The target was a bacterial UPF0033 domain-containing protein.

Target sequence: MAHKQLDVRGEICPYPMMKTVQALKRLKADDDGLEVITDHAPALETIPTQAVRLGFAAQIEEIGSPEWRITLTRSR

Starting antibody Fv, with the heavy chain (HC) and light chain (LC) each numbered sequentially: VH: QVQLVQSGAEVKKPGASVKVSCKASGYTFTDSLMHWVRQAPGQGLEWMGRIHIQQNIAKYAPRLQDRVTMTRDTSTSTVYMELSSLRSEDTAVYYCARDENLGIKYWGQGTTVTVSS VL: DVVMTQSPLSLPVTLGQPASISCKSSQSLQLGFPHYLLNWFQQRPGQSPRRLIYEASKRDSGVPDRFSGSGSGTDFTLKISRVEAEDVGVYYCMQSLQEPFTFGQGTRLEIK

Binding was never measured; all structures and outcomes described here are computational predictions.

Within the binder, the paired swaps L to W at HC position 102 and L to V at LC position 31 decreased predicted affinity for the target. In the starting design, HC L102 in CDR-H3 lay against target R53 and L54 and hydrogen-bonded to R53 through its backbone, while LC L31 in CDR-L1 covered target M17 and V21. The variant could not be placed reliably on the target. Either enlarging one leucine or shortening the other may have spoiled a hydrophobic fit, and neither swap was kept.

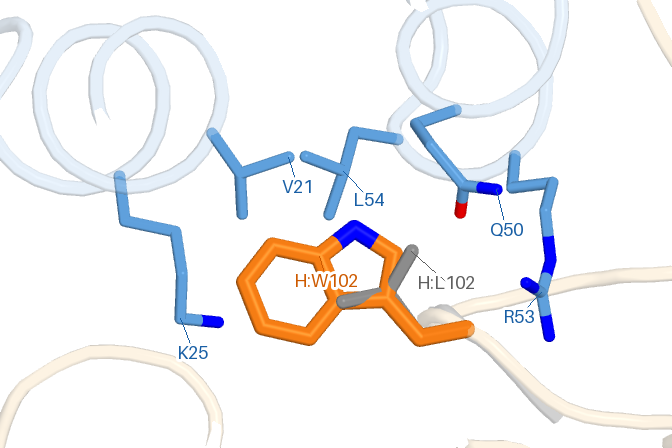
L to W at HC position 102, overlaid on the earlier pose, with the old side chain in gray, the new one in orange and target V21, K25, Q50, R53 and L54 in blue. In every panel, a dashed line is a polar contact in that particular model; the description keeps to bonds found in a majority of the models.

The binder was next changed by H to M at LC position 35, and what followed was an enhancement of predicted binding. This CDR-L1 residue rested against target K25 both before and after the swap. A flexible, nonpolar methionine may suit the hydrocarbon stem of that lysine better than a polar imidazole, although the contacts alone did not explain the gain. The variant became the running best.

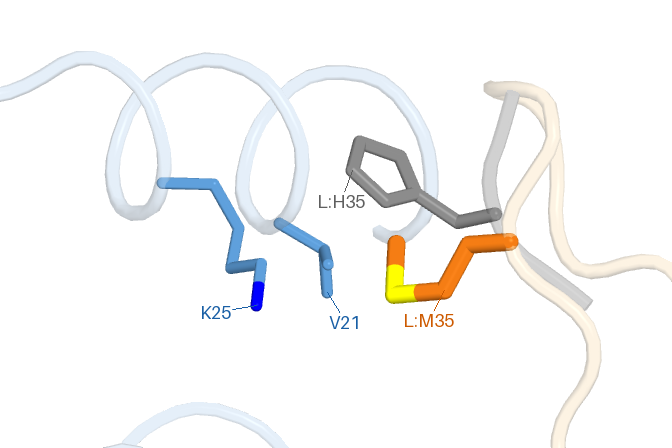
H to M at LC position 35, beside target V21 and K25.

With Q to I at HC position 54, affinity was expected to decrease sharply. The glutamine, in CDR-H2, had only grazed target A57 and A58, yet the isoleucine variant had no dependable binding orientation. So light a contact did not account for so large a loss. Possibly a branched, nonpolar side chain disturbed the loop or sat poorly beside the backbone of the target strand. Glutamine was retained.

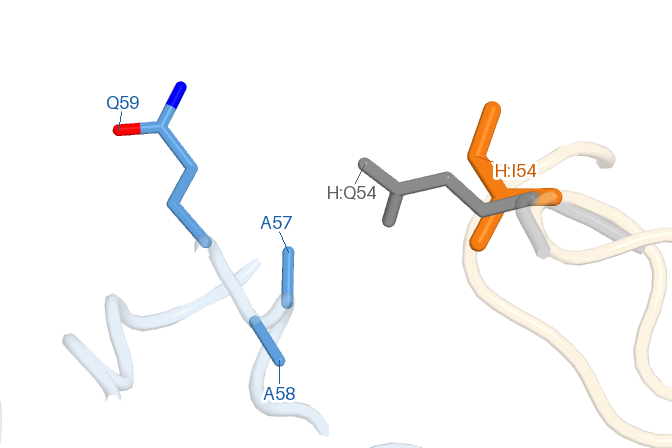
Q to I at HC position 54, beside target A57, A58 and Q59.

With the running best as the baseline, R to K at HC position 50 greatly lowered modelled affinity. This CDR-H2 arginine had formed a salt bridge with target E45 in the starting design, though it only skimmed E45 and T49 in the running best. With lysine, the arrangement of the complex became uncertain. Because the charge was preserved, the loss suggested a need for the reach or hydrogen-bonding geometry of arginine, which stayed in place.

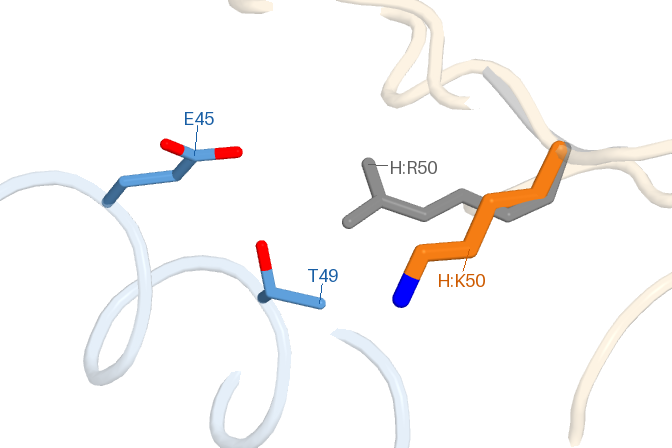
R to K at HC position 50, overlaid on the earlier pose with target E45 and T49.

Introduced into this binder, D to N at HC position 31 was a neutral change for predicted binding. At this CDR-H1 site, both residues lay against target S75 and hydrogen-bonded to it. The two side chains are similar in size and either can accept a hydrogen bond from serine, so the negative charge appeared dispensable. The running best was unchanged.

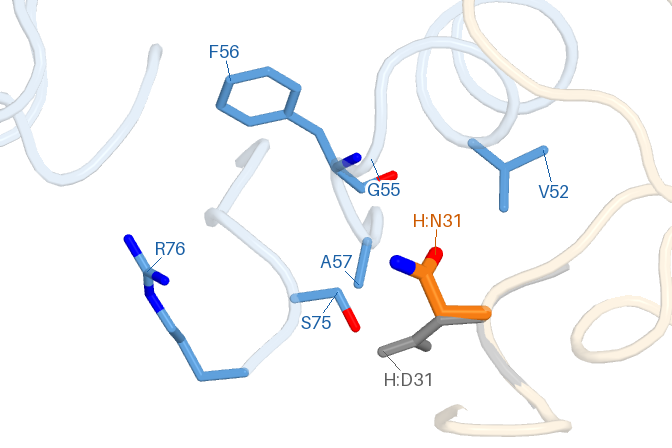
D to N at HC position 31, with nearby target residues including A57, S75 and R76.

The variant with N to Y at HC position 101 was predicted to be a large regression from the running best. HC N101 in CDR-H3 had made a main-chain hydrogen bond to the backbone of target R53, whereas tyrosine gave no trustworthy model of the complex. Since that bond did not involve the side chain, the bulky ring may have crowded the site or altered the loop shape that presented it. The swap was dropped.

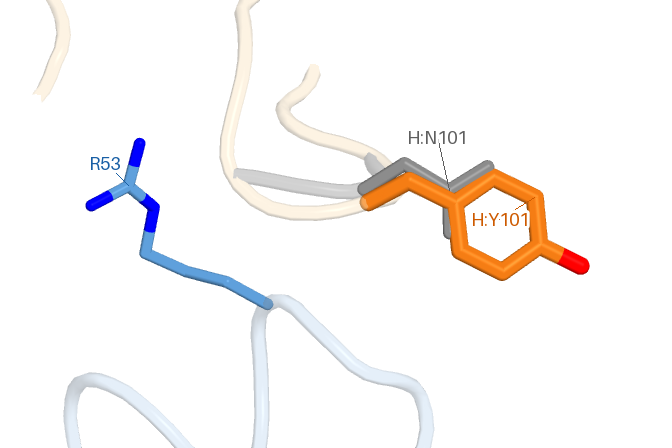
N to Y at HC position 101, beside target R53.

Within the binder, the L to A swap at HC position 33 strongly decreased computed affinity. The CDR-H1 leucine had nestled against T49, V52 and R53 on a target helix, and with alanine the binder found no well-defined placement. A single methyl group probably could not fill the space that leucine occupied against this helix. Leucine was kept.

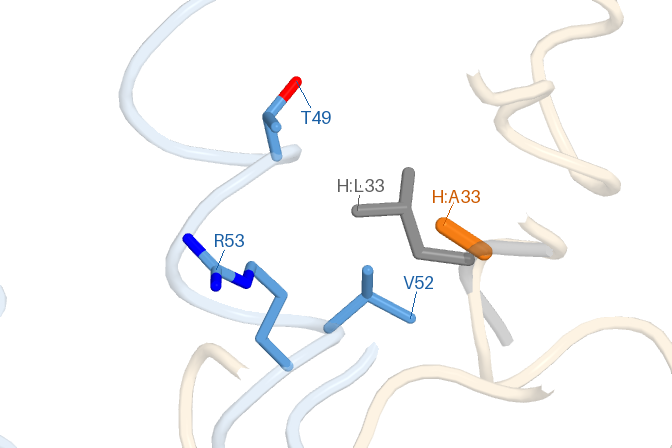
L to A at HC position 33, overlaid on the earlier pose with target T49, V52 and R53.

The binder was then changed by H to L at HC position 52, and the predicted result was a large enhancement of binding. The CDR-H2 histidine had hydrogen-bonded to the backbone of target P48 and leaned on V52. Leucine gave up that bond and fitted against target T49 and V52, while nearby HC I57 gained contact with target E45. Nonpolar packing on this face of the helix appeared to be worth more than the hydrogen bond. The variant, now carrying HC L52 and LC M35, became the running best.

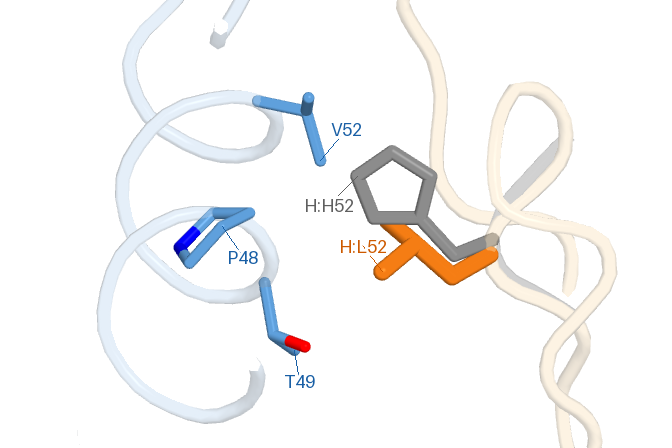
H to L at HC position 52, beside target P48, T49 and V52.

When Q to N at HC position 54 was combined with F to D at LC position 33, affinity was expected to stay about level. Neither amide at HC position 54 held a lasting contact with the target. In CDR-L1, LC F33 had rested on target Q22, which the aspartate only brushed. Unless the two effects cancelled, neither the longer amide nor the aromatic ring contributed much in this setting. The swaps were not carried forward.

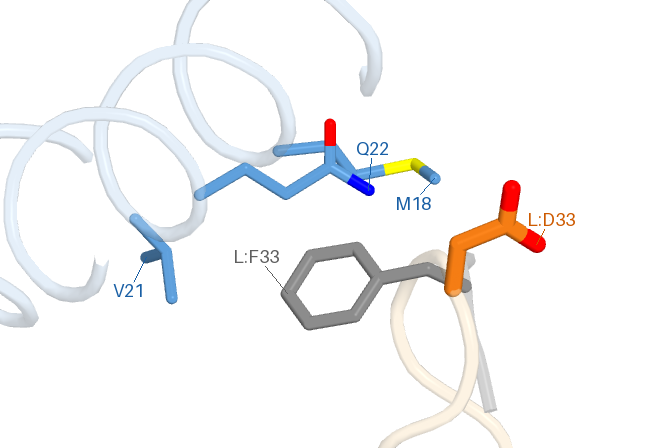
F to D at LC position 33, beside target M18, V21 and Q22.

Relative to the running best, F to L at LC position 33 kept predicted affinity near baseline. The ring's contact with target Q22 was lost, and leucine made no persistent contact in its place. Together with the aspartate result, this suggested a tolerant position that added little to the interface. Phenylalanine remained.

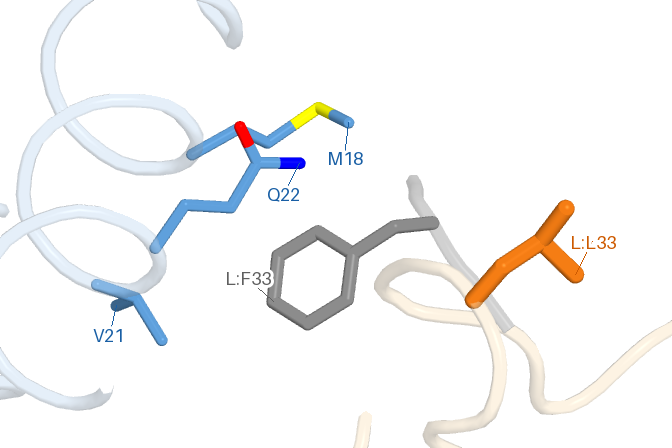
F to L at LC position 33, beside target M18, V21 and Q22.

Introduced together, G to D at HC position 103 and F to Y at LC position 101 were a setback for modelled binding. Like glycine, the CDR-H3 aspartate made only glancing contact with target R53, and no salt bridge formed. In CDR-L3, tyrosine replaced the packing of phenylalanine against R53 with a hydrogen bond. Elsewhere, HC L33 gained contact with target V52, HC L102 gained contact with target Q50 and a bond between its backbone and that of R53, and LC F33 lost target Q22. Added polarity around R53 may have cost more than it returned, but neither swap was isolated, and both were dropped.

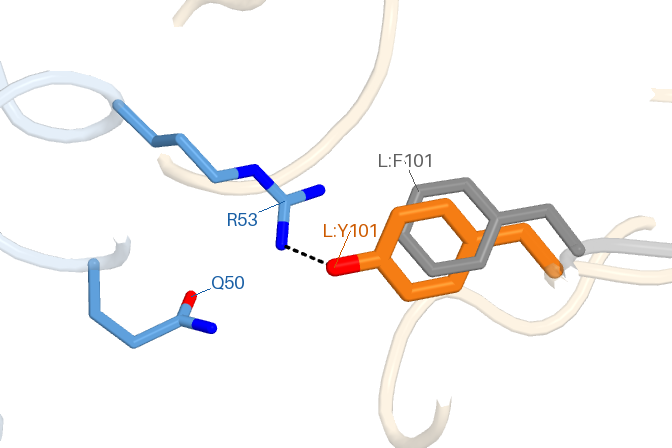
F to Y at LC position 101, beside target Q50 and R53.

On its own, L to W at HC position 102 was a large predicted regression from the running best. Tryptophan preserved the leucine's contacts with target R53 and L54, reached V21 and K25, and hydrogen-bonded to Q50. HC Q55 also gained a bond to the backbone of target A58, while LC F33 lost its contact with target Q22. The broader contacts did not explain the decline, though the indole may have been too bulky to sit between the target helices without strain. Leucine was retained.

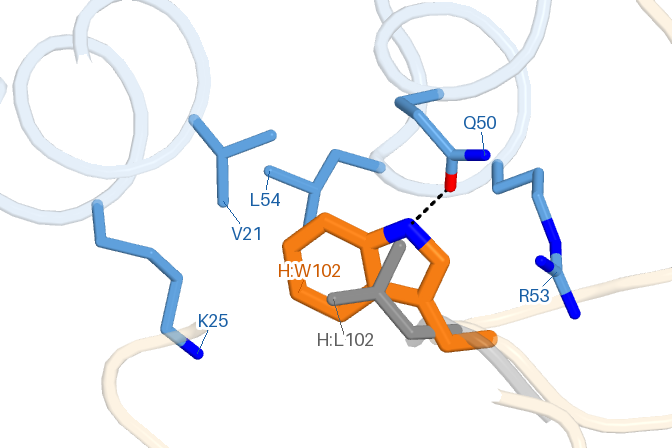
L to W at HC position 102, among target V21, K25, Q50, R53 and L54.

Within the binder, the L to S swap at HC position 52 greatly decreased expected affinity. Leucine had covered target T49 and V52, whereas serine maintained no contact with the target. A short, polar side chain presumably left this part of the helix uncovered, consistent with a need for nonpolar bulk. The swap was discarded.

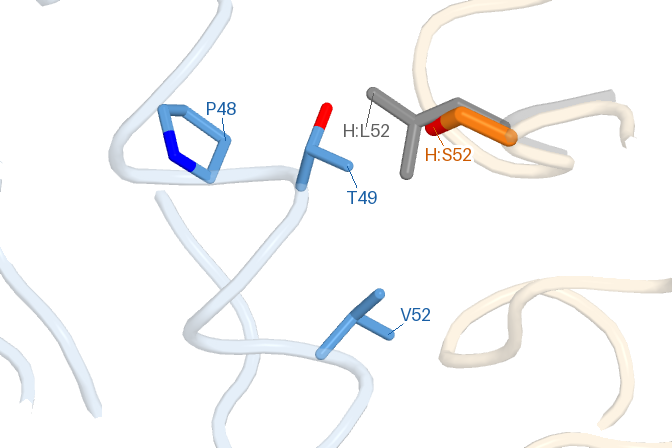
L to S at HC position 52, beside target P48, T49 and V52.

The binder was changed by L to H at HC position 102, and a severe impairment of predicted binding followed. Histidine kept the backbone hydrogen bond to target R53 and the packing against R53 and L54, and it added a hydrogen bond to Q50. As with tryptophan, that extra bond accompanied a much poorer outcome. Size alone was therefore an unlikely cause, and the site appeared to prefer an aliphatic side chain to a flat ring bearing polar nitrogen. Leucine again stayed.

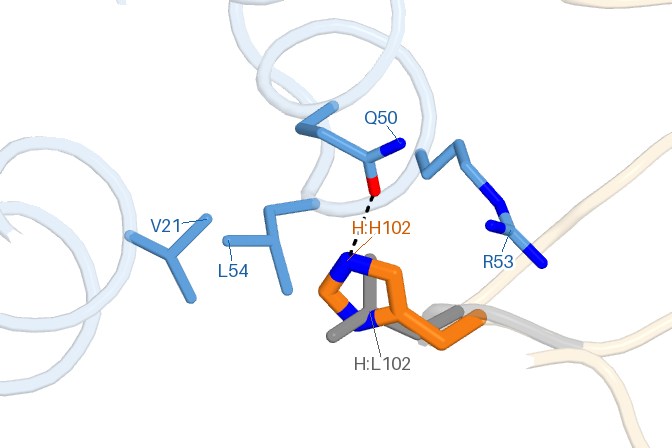
L to H at HC position 102, among target V21, Q50, R53 and L54.

With R to N at HC position 50, affinity was expected to fall steeply. In the running best, the arginine formed a salt bridge with target E45, while the asparagine variant could not be positioned with any certainty. A short, neutral amide cannot replace that ion pair. Since lysine had also fared badly, the position seemed to need the guanidinium group itself, and arginine was kept.

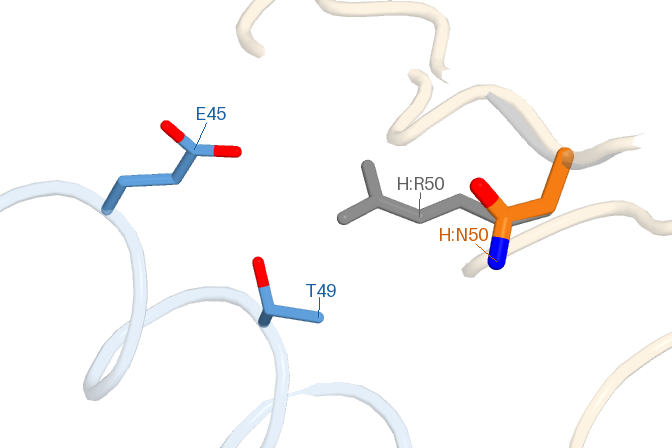
R to N at HC position 50, overlaid on the earlier pose with target E45 and T49.

With the running best as the baseline, Q to F at HC position 55 plus M to L at LC position 35 raised computed affinity. The CDR-H2 glutamine had scarcely reached target P48 and A58, whereas phenylalanine settled against P48 and I60. Neighboring HC Q54 gained a hydrogen bond to the backbone of target A58, and LC L35 lay against target K25 as methionine had. Covering the nonpolar proline and isoleucine with a ring was a plausible source of the gain, but neither swap was tested alone. Both entered the running best.

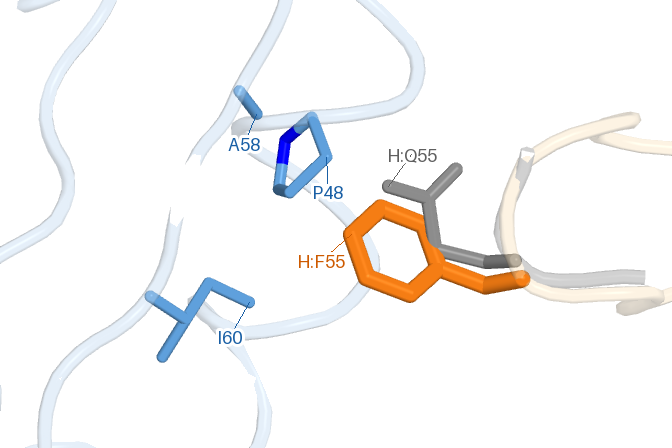
Q to F at HC position 55, beside target P48, A58 and I60.

Introduced into this binder, L to N at HC position 52 was a major setback for predicted binding. Leucine by now fitted against target P48, T49 and V52, all of which asparagine met only loosely. Because the two residues are close in size, the result pointed to hydrophobic character as the requirement, in agreement with the histidine and serine results. The swap was not kept.

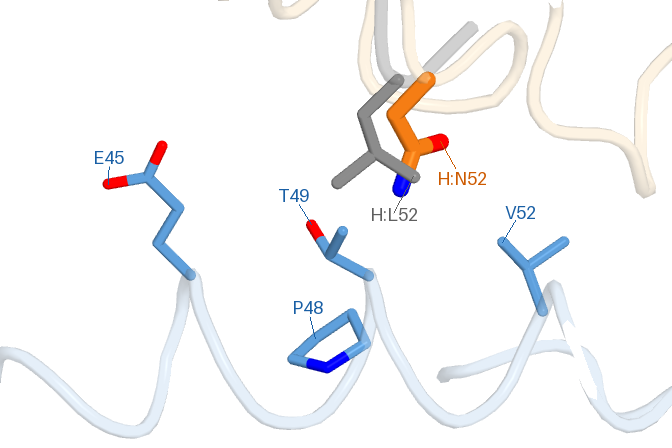
L to N at HC position 52, beside target E45, P48, T49 and V52.

The variant with N to P at HC position 101 was modelled as a large regression from the running best. The main-chain hydrogen bond to target R53 disappeared, leaving proline in marginal contact with R53 and L54. HC L52 also lost target P48, although HC D31 gained contact with target A57. Proline lacks an amide hydrogen and restricts the backbone. Taken with the tyrosine result, this suggested that asparagine supported the loop shape needed for the bond, and it was retained.

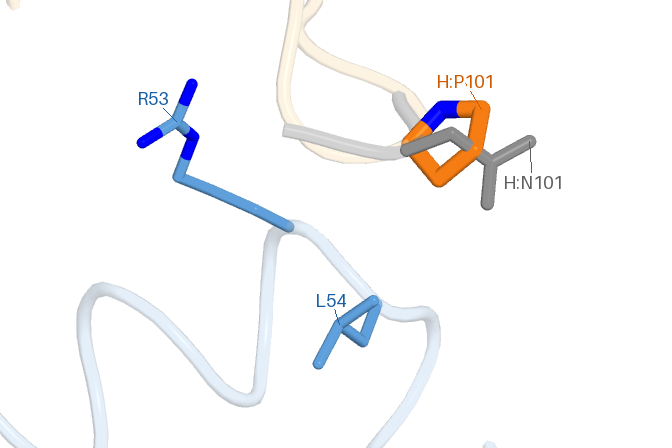
N to P at HC position 101, beside target R53 and L54.

The best design overall differed from the start by H to L at HC position 52, Q to F at HC position 55 and H to L at LC position 35, the last by way of methionine. It was predicted to bind far better than the starting design, and its interface was modelled with confidence.

Final sequence: VH: QVQLVQSGAEVKKPGASVKVSCKASGYTFTDSLMHWVRQAPGQGLEWMGRILIQFNIAKYAPRLQDRVTMTRDTSTSTVYMELSSLRSEDTAVYYCARDENLGIKYWGQGTTVTVSS VL: DVVMTQSPLSLPVTLGQPASISCKSSQSLQLGFPLYLLNWFQQRPGQSPRRLIYEASKRDSGVPDRFSGSGSGTDFTLKISRVEAEDVGVYYCMQSLQEPFTFGQGTRLEIK

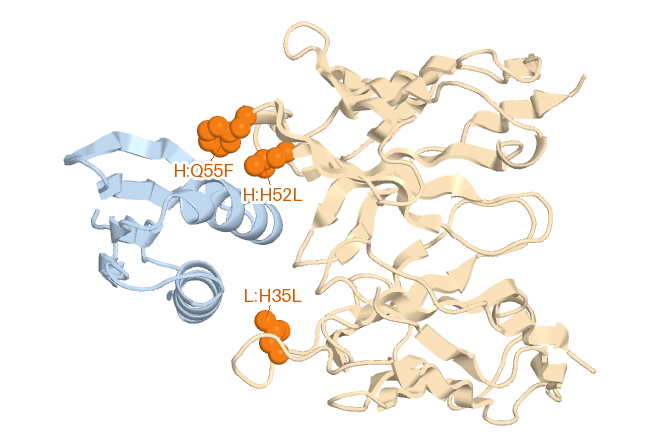
The whole final complex, with the target in pale blue, the binder in pale orange and the side chains that differ from the start as orange spheres.

The predictions favored a binder that covered the target helix from P48 to L54 with aliphatic side chains, namely leucines at HC positions 33, 52 and 102. Polar anchors flanked this packing: HC R50 paired with target E45, and the backbones of HC N101 and L102 hydrogen-bonded to target R53. That arginine also formed a salt bridge with HC D99, which was never varied, and lay against LC F101. Toward the edges, the predictions favored a nonpolar residue at LC position 35 beside target K25 and, as part of a paired swap, phenylalanine at HC position 55 over target P48 and I60. HC position 31 and LC position 33 tolerated the replacements tried.

The predictions disfavored small or polar residues at HC position 52, alanine at HC position 33, tryptophan or histidine at HC position 102, and isoleucine in place of an amide at HC position 54. They also disfavored tyrosine or proline at HC position 101 and replacing HC R50, even with lysine. Additional hydrogen bonds were no substitute for a close nonpolar fit.